Engineer: A leucine flanked by arginines marks the site on this target, a four helix bundle protein from a Deltaproteobacteria bacterium.

The target sequence is: MRRCHLRLHLGRKKPAPSARLLLGIPIVGALPFEKLHAYQESRRLLDAVREAAISEGRLRDQALRAATSVCLNISEGAGRSGAADKARVYGIARGENCEVAAALDIALAGGLCLAEPARRGLLHARAVHALLSGLIRRFQIAG

The starting minibinder, of 63 residues, is: MNIEEYKEIVEVLLNNRDQFSKEEAAQLEKIYKDIAKGSKKAVEDLKEILKKHDMEILLDYVQ

Here is the predicted structure of the unmutated complex.
């Protein structure tokens, strides 16, 4: 569910719901991917692909599978411990992201989707590409 | 000219504000307001920030 005021100014984010109870229950920390902007943006991309309602079933299924794969590969890269390994897995995510963008472009060109959410999806795909390219460069240099 | 598309780009950047300095994030908030008013200077300032952070690919969103 999306609310118009979710674009509120301020860099503050509400804390994620937490089961941080100290009375005999271990404190569970955030998983590596949860604060990663590339992951958060890839989730917005996946939402946009769903909202685009691609009418051709094969293309829709390919777009959804690729968009899910972007999210999962970013999560995997965030969980890896070696810089070269992170860069490699983030590279896989970047490749899958190109597939999502191509599917949206094909759907738009063919009139096979709702244009507005598909166009927003292309914006999110460009953002994911930029964020992943930055992560890849960072870990390639560090290595 | 493409005010809504430029505003959407700034929104994406502000959703990812931790990628930017506090000064740049404040500048992006001002840029957002000024683009809404049609400021061509604000669009040029946006382009400079995008160049600095290797995010110029976002400009392809604007026809």
């Amino acid at each position: 569910m999306r609310r118009c005021h979710l674009r509120l100014h301020l860099g503050r984010k509400k804390p994620a719901p937490s089961a941080r109870l100290l009375l005999g229950i271990p404190i569970v920390g955030a998983l590596p991917f949860e604060k990663l902007h590339a992951y958060q943006e890839s989730r917005r991309l996946l939402d946009a692909v769903r909202e685009a309602a691609i009418s051709e079933g094969r293309l829709r299924d390919q777009a959804l599978r690729a968009a899910t794969s972007v999210c999962l590969n970013i999560s995997e890269g965030a969980g890896r411990s070696g810089a070269a390994d992170k860069a490699r897995v983030y590279g896989i995510a970047r490749g899958e992201n190109c597939e999502v963008a191509a599917a949206l472009d094909i759907a738009l060109a063919g009139g096979l989707c709702l244009a507005e959410p598909a166009r927003r999806g292309l914006l999110h795909a460009r953002a994911v590409h930029a964020l992943l390219s930055g992560l890849i460069r960072r870990f390639q240099i560090a290595g | 000219m493409n005010i809504e598309e430029y505003k959407e780009i700034v929104e994406v950047l502000l959703n990812n504000r931790d990628q930017f300095s506090k000064e740049e994030a404040a500048q992006l908030e001002k840029i957002y307001k000024d683009i809404a008013k049609g400021s061509k200077k604000a669009v040029e300032d946006l382009k400079e920030i995008l160049k600095k952070h290797d995010m110029e690919i976002l400009l392809d969103y604007v026809q």

How do they meet?

Analyst: All the structures and outcomes here are computed predictions, and none is an experimental measurement. The binder uses helix 1, the loop after it, and helix 4. Its Val12 and Tyr61 rest on that leucine, the target's Leu123, while the loop reaches the target's His37, Glu41 and Leu131. Helix 4 also lies along the target's Arg126, His129 and Ala130.

Engineer: With the start as the running best, what comes of E8P in helix 1 plus Y32E in helix 2?

Analyst: Predicted binding is reduced. The binder's Glu8 sits near the similarly charged target Glu116, and its Tyr32 has no consistent partner on the target. The variant cannot be placed reliably. Proline may disturb the helix enough to outweigh any relief from repulsion, but the two substitutions are not separated.

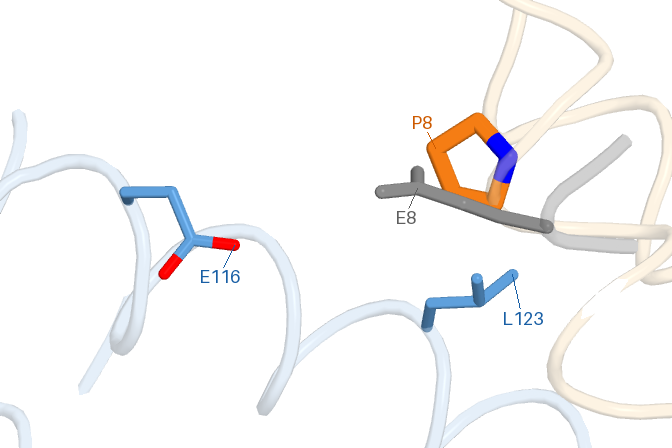
E8P is shown with the old side chain in gray, the new one in orange, and target Glu116 and Leu123 in blue. In every panel, a dashed line is a polar contact in that particular model; only those that persist from model to model count as bonds in the text.

Engineer: What about N15Q in helix 1 with Y61H in helix 4?

Analyst: The pair is predicted to be deleterious. Beforehand, binder Asn15 leans on target Arg44, and binder Tyr61 covers target Arg119 and Leu123. Afterwards the arrangement is uncertain, so the contacts cannot say which change is responsible.

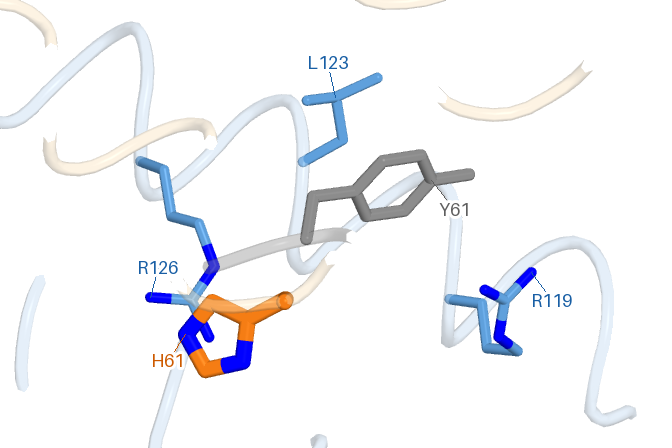
Y61H is shown with target Arg119, Leu123 and Arg126.

Engineer: And I9F alone, in helix 1?

Analyst: Predicted affinity decreases. Binder Ile9 only grazes target Leu123, and with phenylalanine no dependable complex emerges. The larger ring may fit poorly at this edge of the interface.

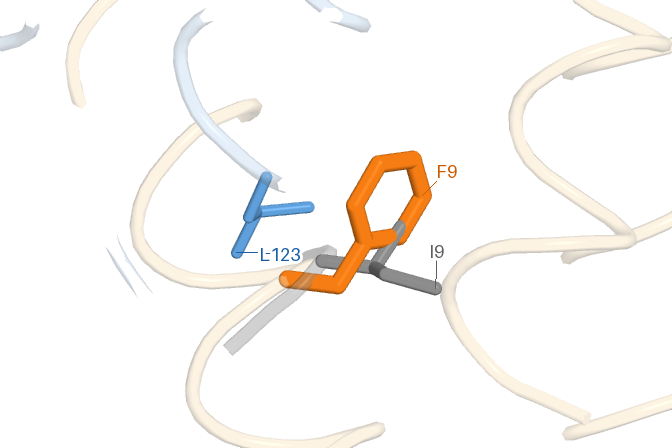
I9F appears beside target Leu123.

Engineer: How does V12H fare, a turn further along?

Analyst: It reduces predicted binding. Binder Val12 makes a nonpolar contact with target Leu123, whereas the histidine variant has no trustworthy placement. A bigger, more polar side chain probably suits that leucine less well.

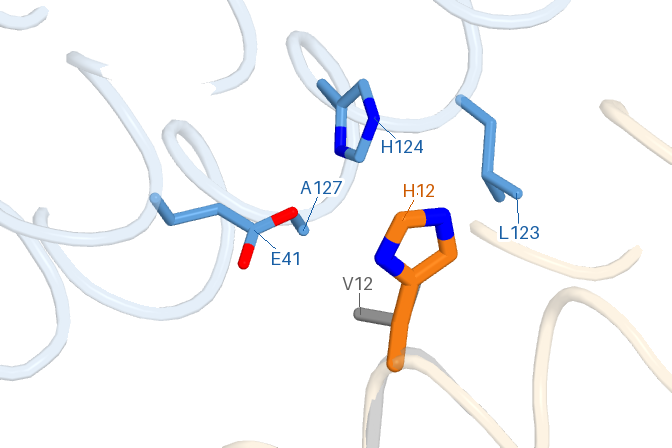
V12H is drawn with target Glu41, Leu123, His124 and Ala127.

Engineer: What does N15E do?

Analyst: Predicted affinity falls, so the start remains the running best. Binder Asn15 lies against target Arg44, which glutamate could in principle attract, yet the variant has no clear docking position. Repulsion from nearby target Glu41 is one possible reason.

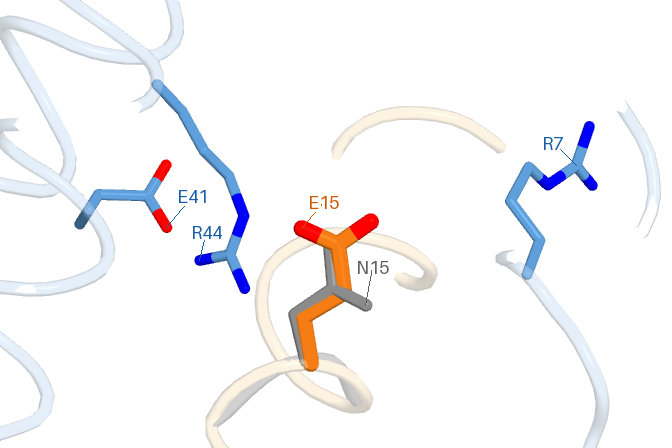
N15E is shown with target Arg7, Glu41 and Arg44.

Engineer: Suppose N15R comes with Q19M, in the loop after helix 1?

Analyst: Predicted binding is improved, and both substitutions enter the running best. Binder Arg15 still lies against target Arg44, despite their shared charge. Binder Met19 touches target His37 and Leu131 as the glutamine does, and binder Leu58 gains a contact with target Ala127. Methionine plausibly suits a ring and a leucine better than an amide, though neither substitution can be credited alone.

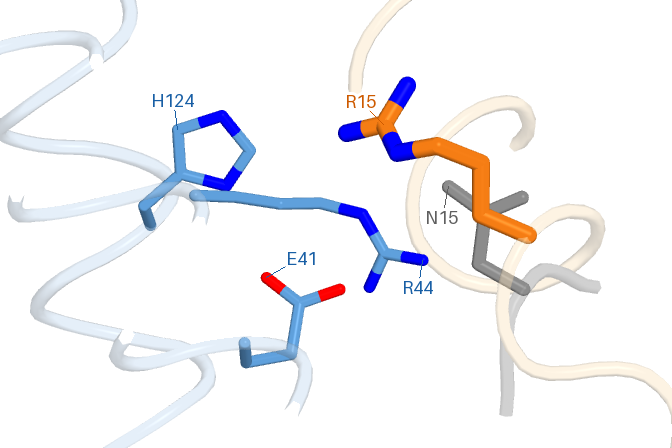
N15R appears with target Glu41, Arg44 and His124.

Engineer: On that design, what about D54G, in the loop before helix 4, together with Y61H?

Analyst: Predicted affinity increases greatly, and both are carried forward. Binder Asp54 has a salt bridge to target Arg137, while glycine merely brushes target Ala130. Binder His61 keeps the tyrosine's contact with target Leu123 but gives up its packing and hydrogen bond with target Arg119. These losses don't explain the gain. Glycine might let helix 4 settle differently, but this round isolates neither change, and Y61H also belongs to the earlier unfavorable pair.

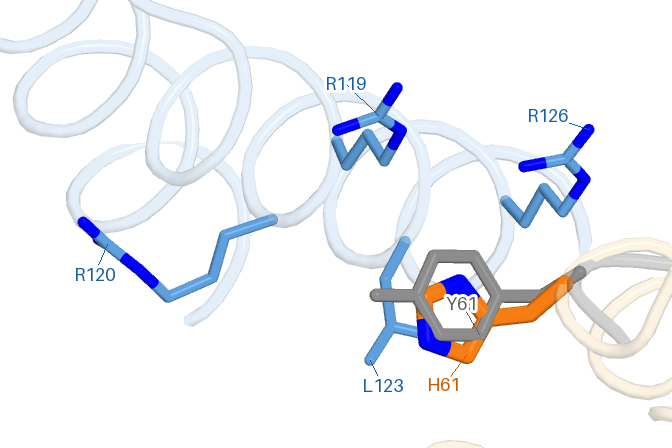
Y61H is drawn with target Arg119, Arg120, Leu123 and Arg126.

Engineer: What follows from R15M with L58K in helix 4?

Analyst: They are predicted to be strongly deleterious. In the running best, binder Arg15 meets target Arg44, and binder Leu58 rests on target Arg126 and Ala127. The variant's position is unresolved. Lysine would bring positive charge beside an arginine, which may be costly, although losing Arg15 from the binder could matter too.

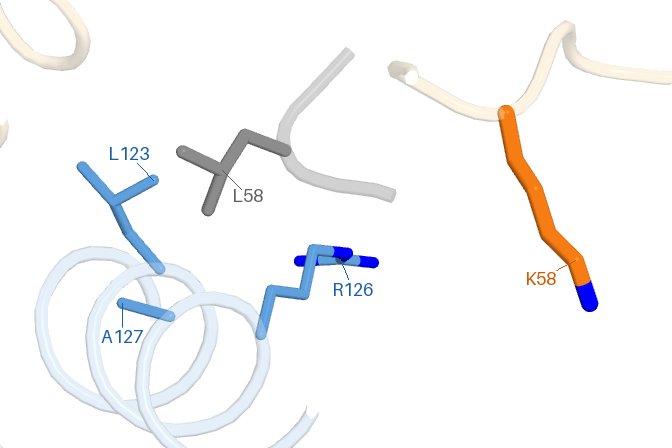
L58K is shown with target Leu123, Arg126 and Ala127.

Engineer: And I9P in helix 1?

Analyst: Predicted binding is sharply reduced. Binder Ile9 has only a glancing contact with target Leu123, but the proline variant yields no reliable complex. Proline lacks the backbone hydrogen used in helical hydrogen bonding, so damage to helix 1 is a reasonable inference.

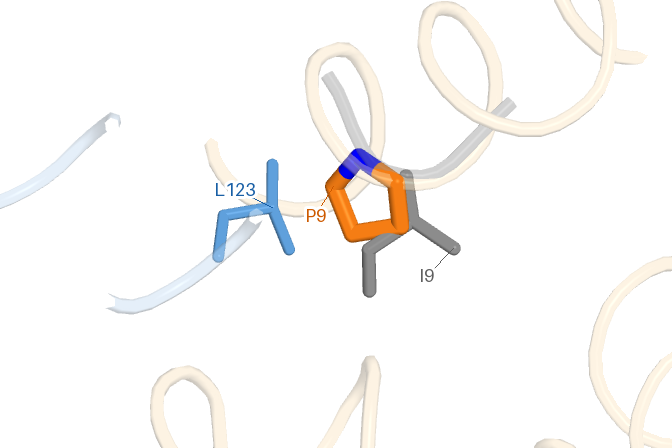
I9P appears with target Leu123.

Engineer: What happens with N16M, just past helix 1?

Analyst: There is a large increase in predicted affinity, making this the running best. Binder Asn16 touches target His37 and hydrogen bonds to target Glu41. Methionine keeps the first contact, drops the hydrogen bond and reaches target Leu131. Binder Asp18 gains a hydrogen bond to target His37, and binder Arg15 now forms a salt bridge with target Glu41. This single substitution earns the credit, probably through better nonpolar packing and the adjustment of its neighbors.

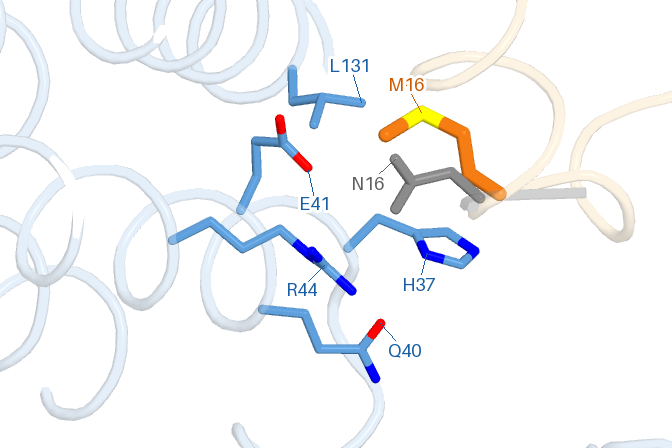
N16M is drawn with target His37, Gln40, Glu41, Arg44 and Leu131.

Engineer: How does R15K compare with that design?

Analyst: Predicted affinity drops steeply. Binder Arg15 pairs with target Glu41 while lying against target Arg44, and the lysine variant cannot be positioned with confidence. Positive charge alone seems insufficient. Arginine's reach and flat guanidinium group may be what serves both partners.

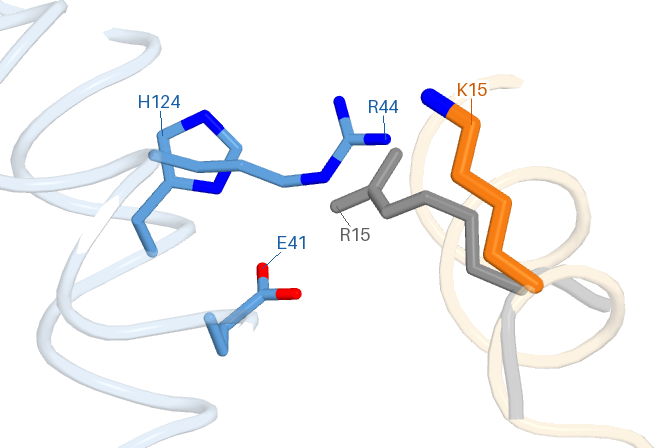
R15K is shown with target Glu41, Arg44 and His124.

Engineer: What about L58H on its own?

Analyst: It is predicted to be highly deleterious. Binder Leu58 fits against target Arg126 and Ala127, while histidine leaves the binding mode uncertain. As with lysine here, a polar group may be a poor match for alanine and the hydrocarbon stretch of arginine.

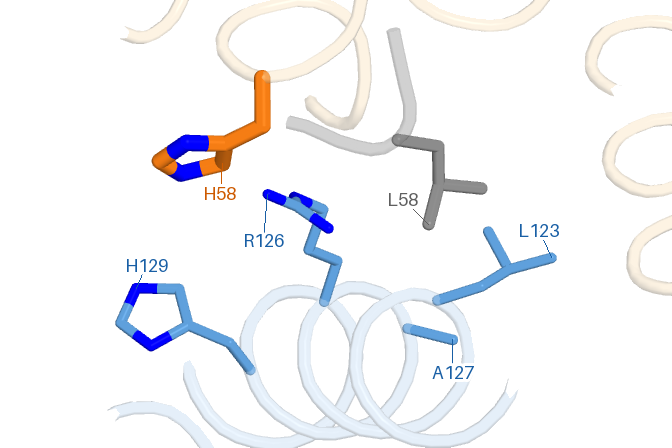
L58H appears with target Leu123, Arg126, Ala127 and His129.

Engineer: And D18A in the loop, combined with H61N?

Analyst: Together they greatly reduce predicted binding. Binder Ala18 loses the aspartate's hydrogen bond and hardly reaches target His37. Binder Asn61 stays on target Leu123 and adds a hydrogen bond to target Arg126, while binder Met16 picks up target Glu41. The lost loop bond or the lost ring could outweigh these additions, but the round cannot distinguish them.

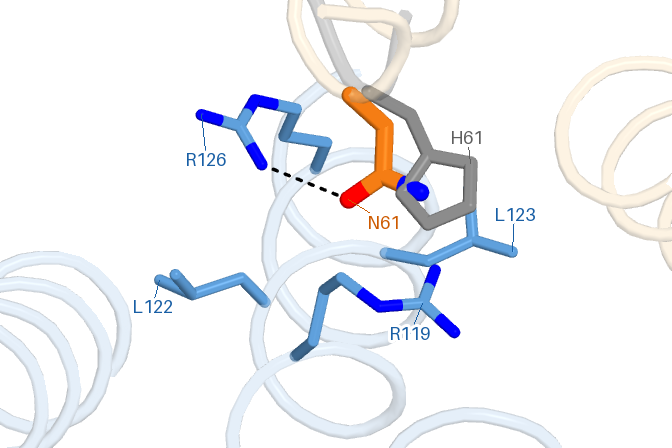
H61N is drawn with target Arg119, Leu122, Leu123 and Arg126.

Engineer: What does H61E do by itself?

Analyst: Predicted affinity decreases markedly. Binder His61 rests on target Leu123, whereas glutamate makes no lasting target contact. Elsewhere, target Arg126 gains a backbone hydrogen bond with binder Ile57 and a salt bridge with binder Asp60, and binder Leu58 reaches target Leu123. These apparently do not make up for a ring over that leucine.

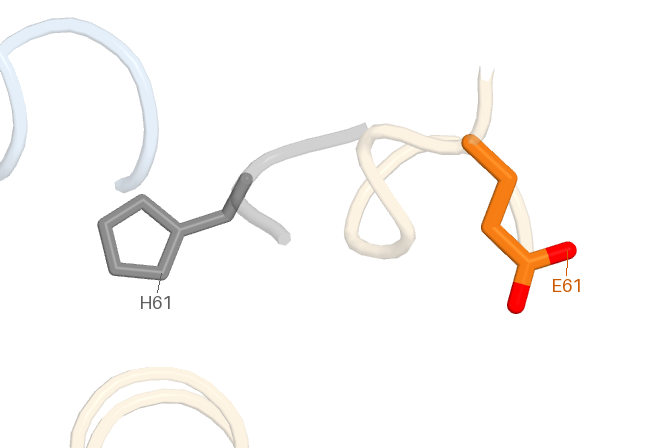
The binder's H61E substitution is shown close up.

Engineer: How does I9F behave in the present background?

Analyst: Here it is predicted to be strongly deleterious. Binder Ile9 still only skims target Leu123, and phenylalanine again gives no dependable placement. So light a contact explains little, and the isoleucine may matter more for the binder's own packing.

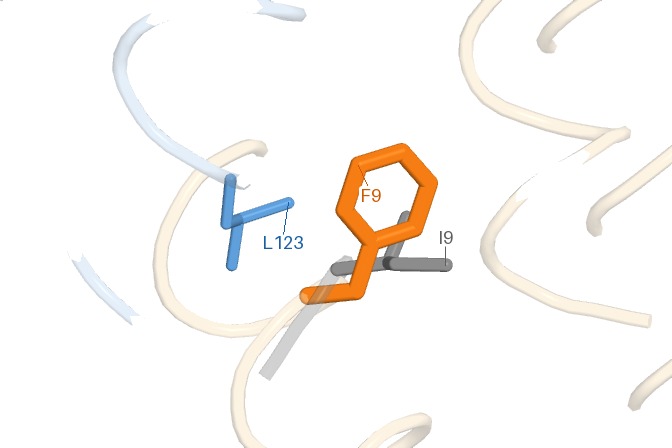
I9F is shown next to target Leu123.

Engineer: What about R15D with H61M?

Analyst: Predicted binding is much reduced. The pair replaces binder Arg15, on target Glu41 and Arg44, and binder His61, on target Leu123, and the resulting complex is too uncertain to read. Aspartate could repel target Glu41, but the methionine's share is unknown.

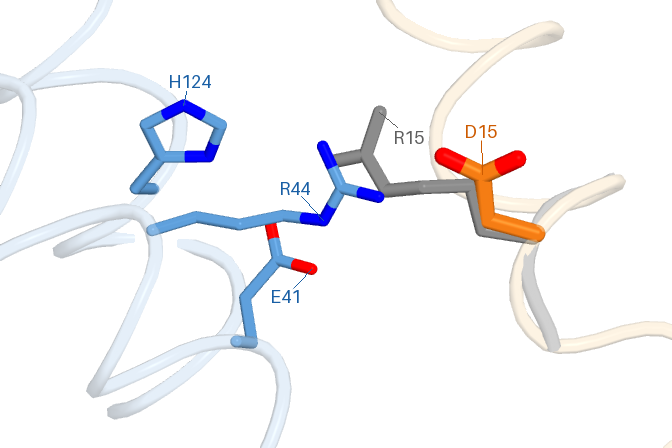
R15D appears with target Glu41, Arg44 and His124.

Engineer: And R15Q alone?

Analyst: It brings a large decrease in predicted affinity. Binder Gln15 stays against target Arg44 and hydrogen bonds to it, and binder Leu58 gains target Leu123. The arginine's salt bridge to target Glu41 is gone, however, which suggests that the bridge is worth more than relief from neighboring positive charges.

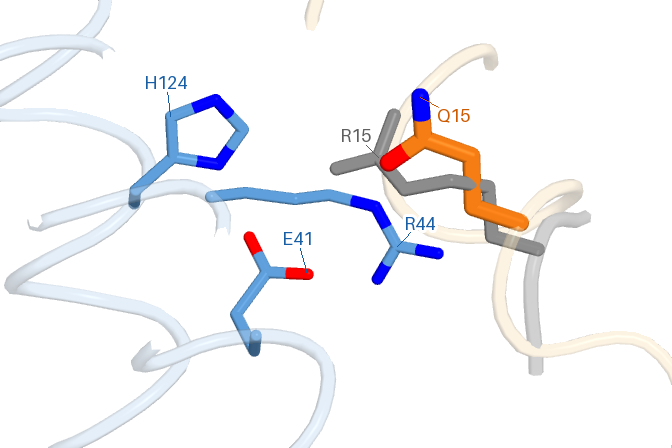
R15Q is drawn with target Glu41, Arg44 and His124.

Engineer: What is the effect of D18M in the loop?

Analyst: Predicted binding is severely reduced. Binder Asp18 hydrogen bonds to target His37, and the methionine variant finds no well-defined position. Both replacements of this aspartate remove a good hydrogen bond acceptor, so that bond probably helps seat the loop.

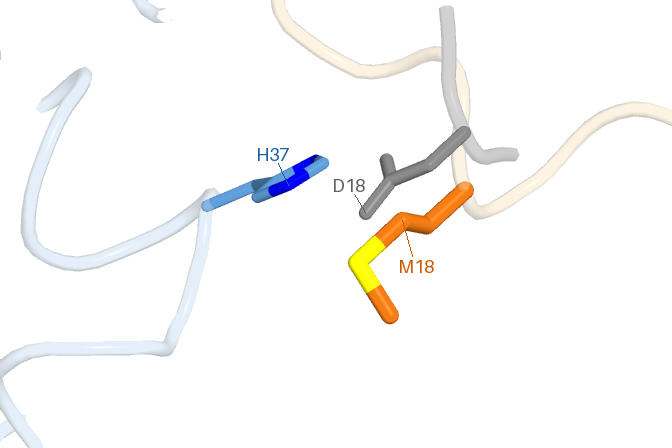
D18M is shown with target His37.

Engineer: How does R15E fare?

Analyst: The charge reversal is predicted to be very deleterious. Binder Glu15 keeps contact with target Arg44 and forms salt bridges with it and target Arg120, while binder Leu58 gains target Leu123. Yet the arginine's pairing with target Glu41 becomes a meeting of two negative charges, which seems to outweigh the new bridges.

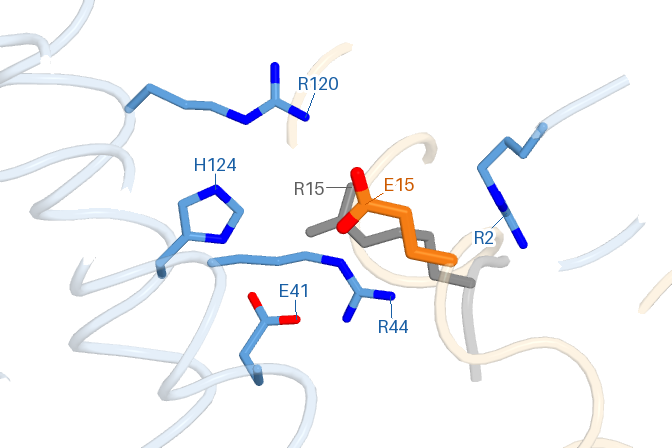
R15E appears with target Arg2, Glu41, Arg44, Arg120 and His124.

Engineer: Which design is best overall?

Analyst: It is the one carrying N15R, N16M, Q19M, D54G and Y61H. Its predicted binding is greatly improved over the start, and its interface is modelled with confidence.

Its sequence is: MNIEEYKEIVEVLLRMRDMFSKEEAAQLEKIYKDIAKGSKKAVEDLKEILKKHGMEILLDHVQ

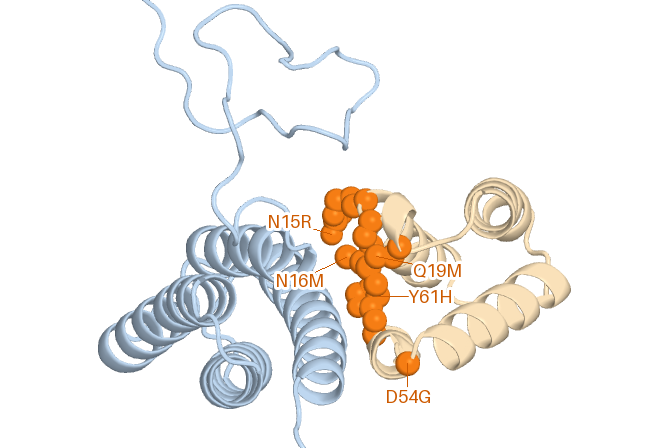
The whole final complex is shown with the target in pale blue, the binder in pale orange, and the side chains that differ from the start as orange spheres.

Engineer: What does this target want from a binder?

Analyst: The predictions favor covering two largely nonpolar patches, with specific polar contacts alongside. At target His37 and Leu131, they favor methionine at binder positions 16 and 19, with direct evidence only for 16, plus Asp18 as a hydrogen bond partner. Binder position 15 does best with arginine, which bridges to target Glu41 in this setting even with target Arg44 close by.

Around target Leu123, Arg126 and Ala127, they favor the binder's compact Val12, aliphatic Leu58 and His61 ring. Binder Met55 and Ile57 extend the interface but are never varied, and the benefits of Gly54 and His61 over their starting residues are not separated.

The predictions argue against proline in helix 1, phenylalanine at binder position 9, polar replacements at 12 or 58, acids at 15 or 61, and giving up the binder's Arg15 or Asp18. They also give no reason to chase the target's arginines with extra salt bridges at the expense of those contacts.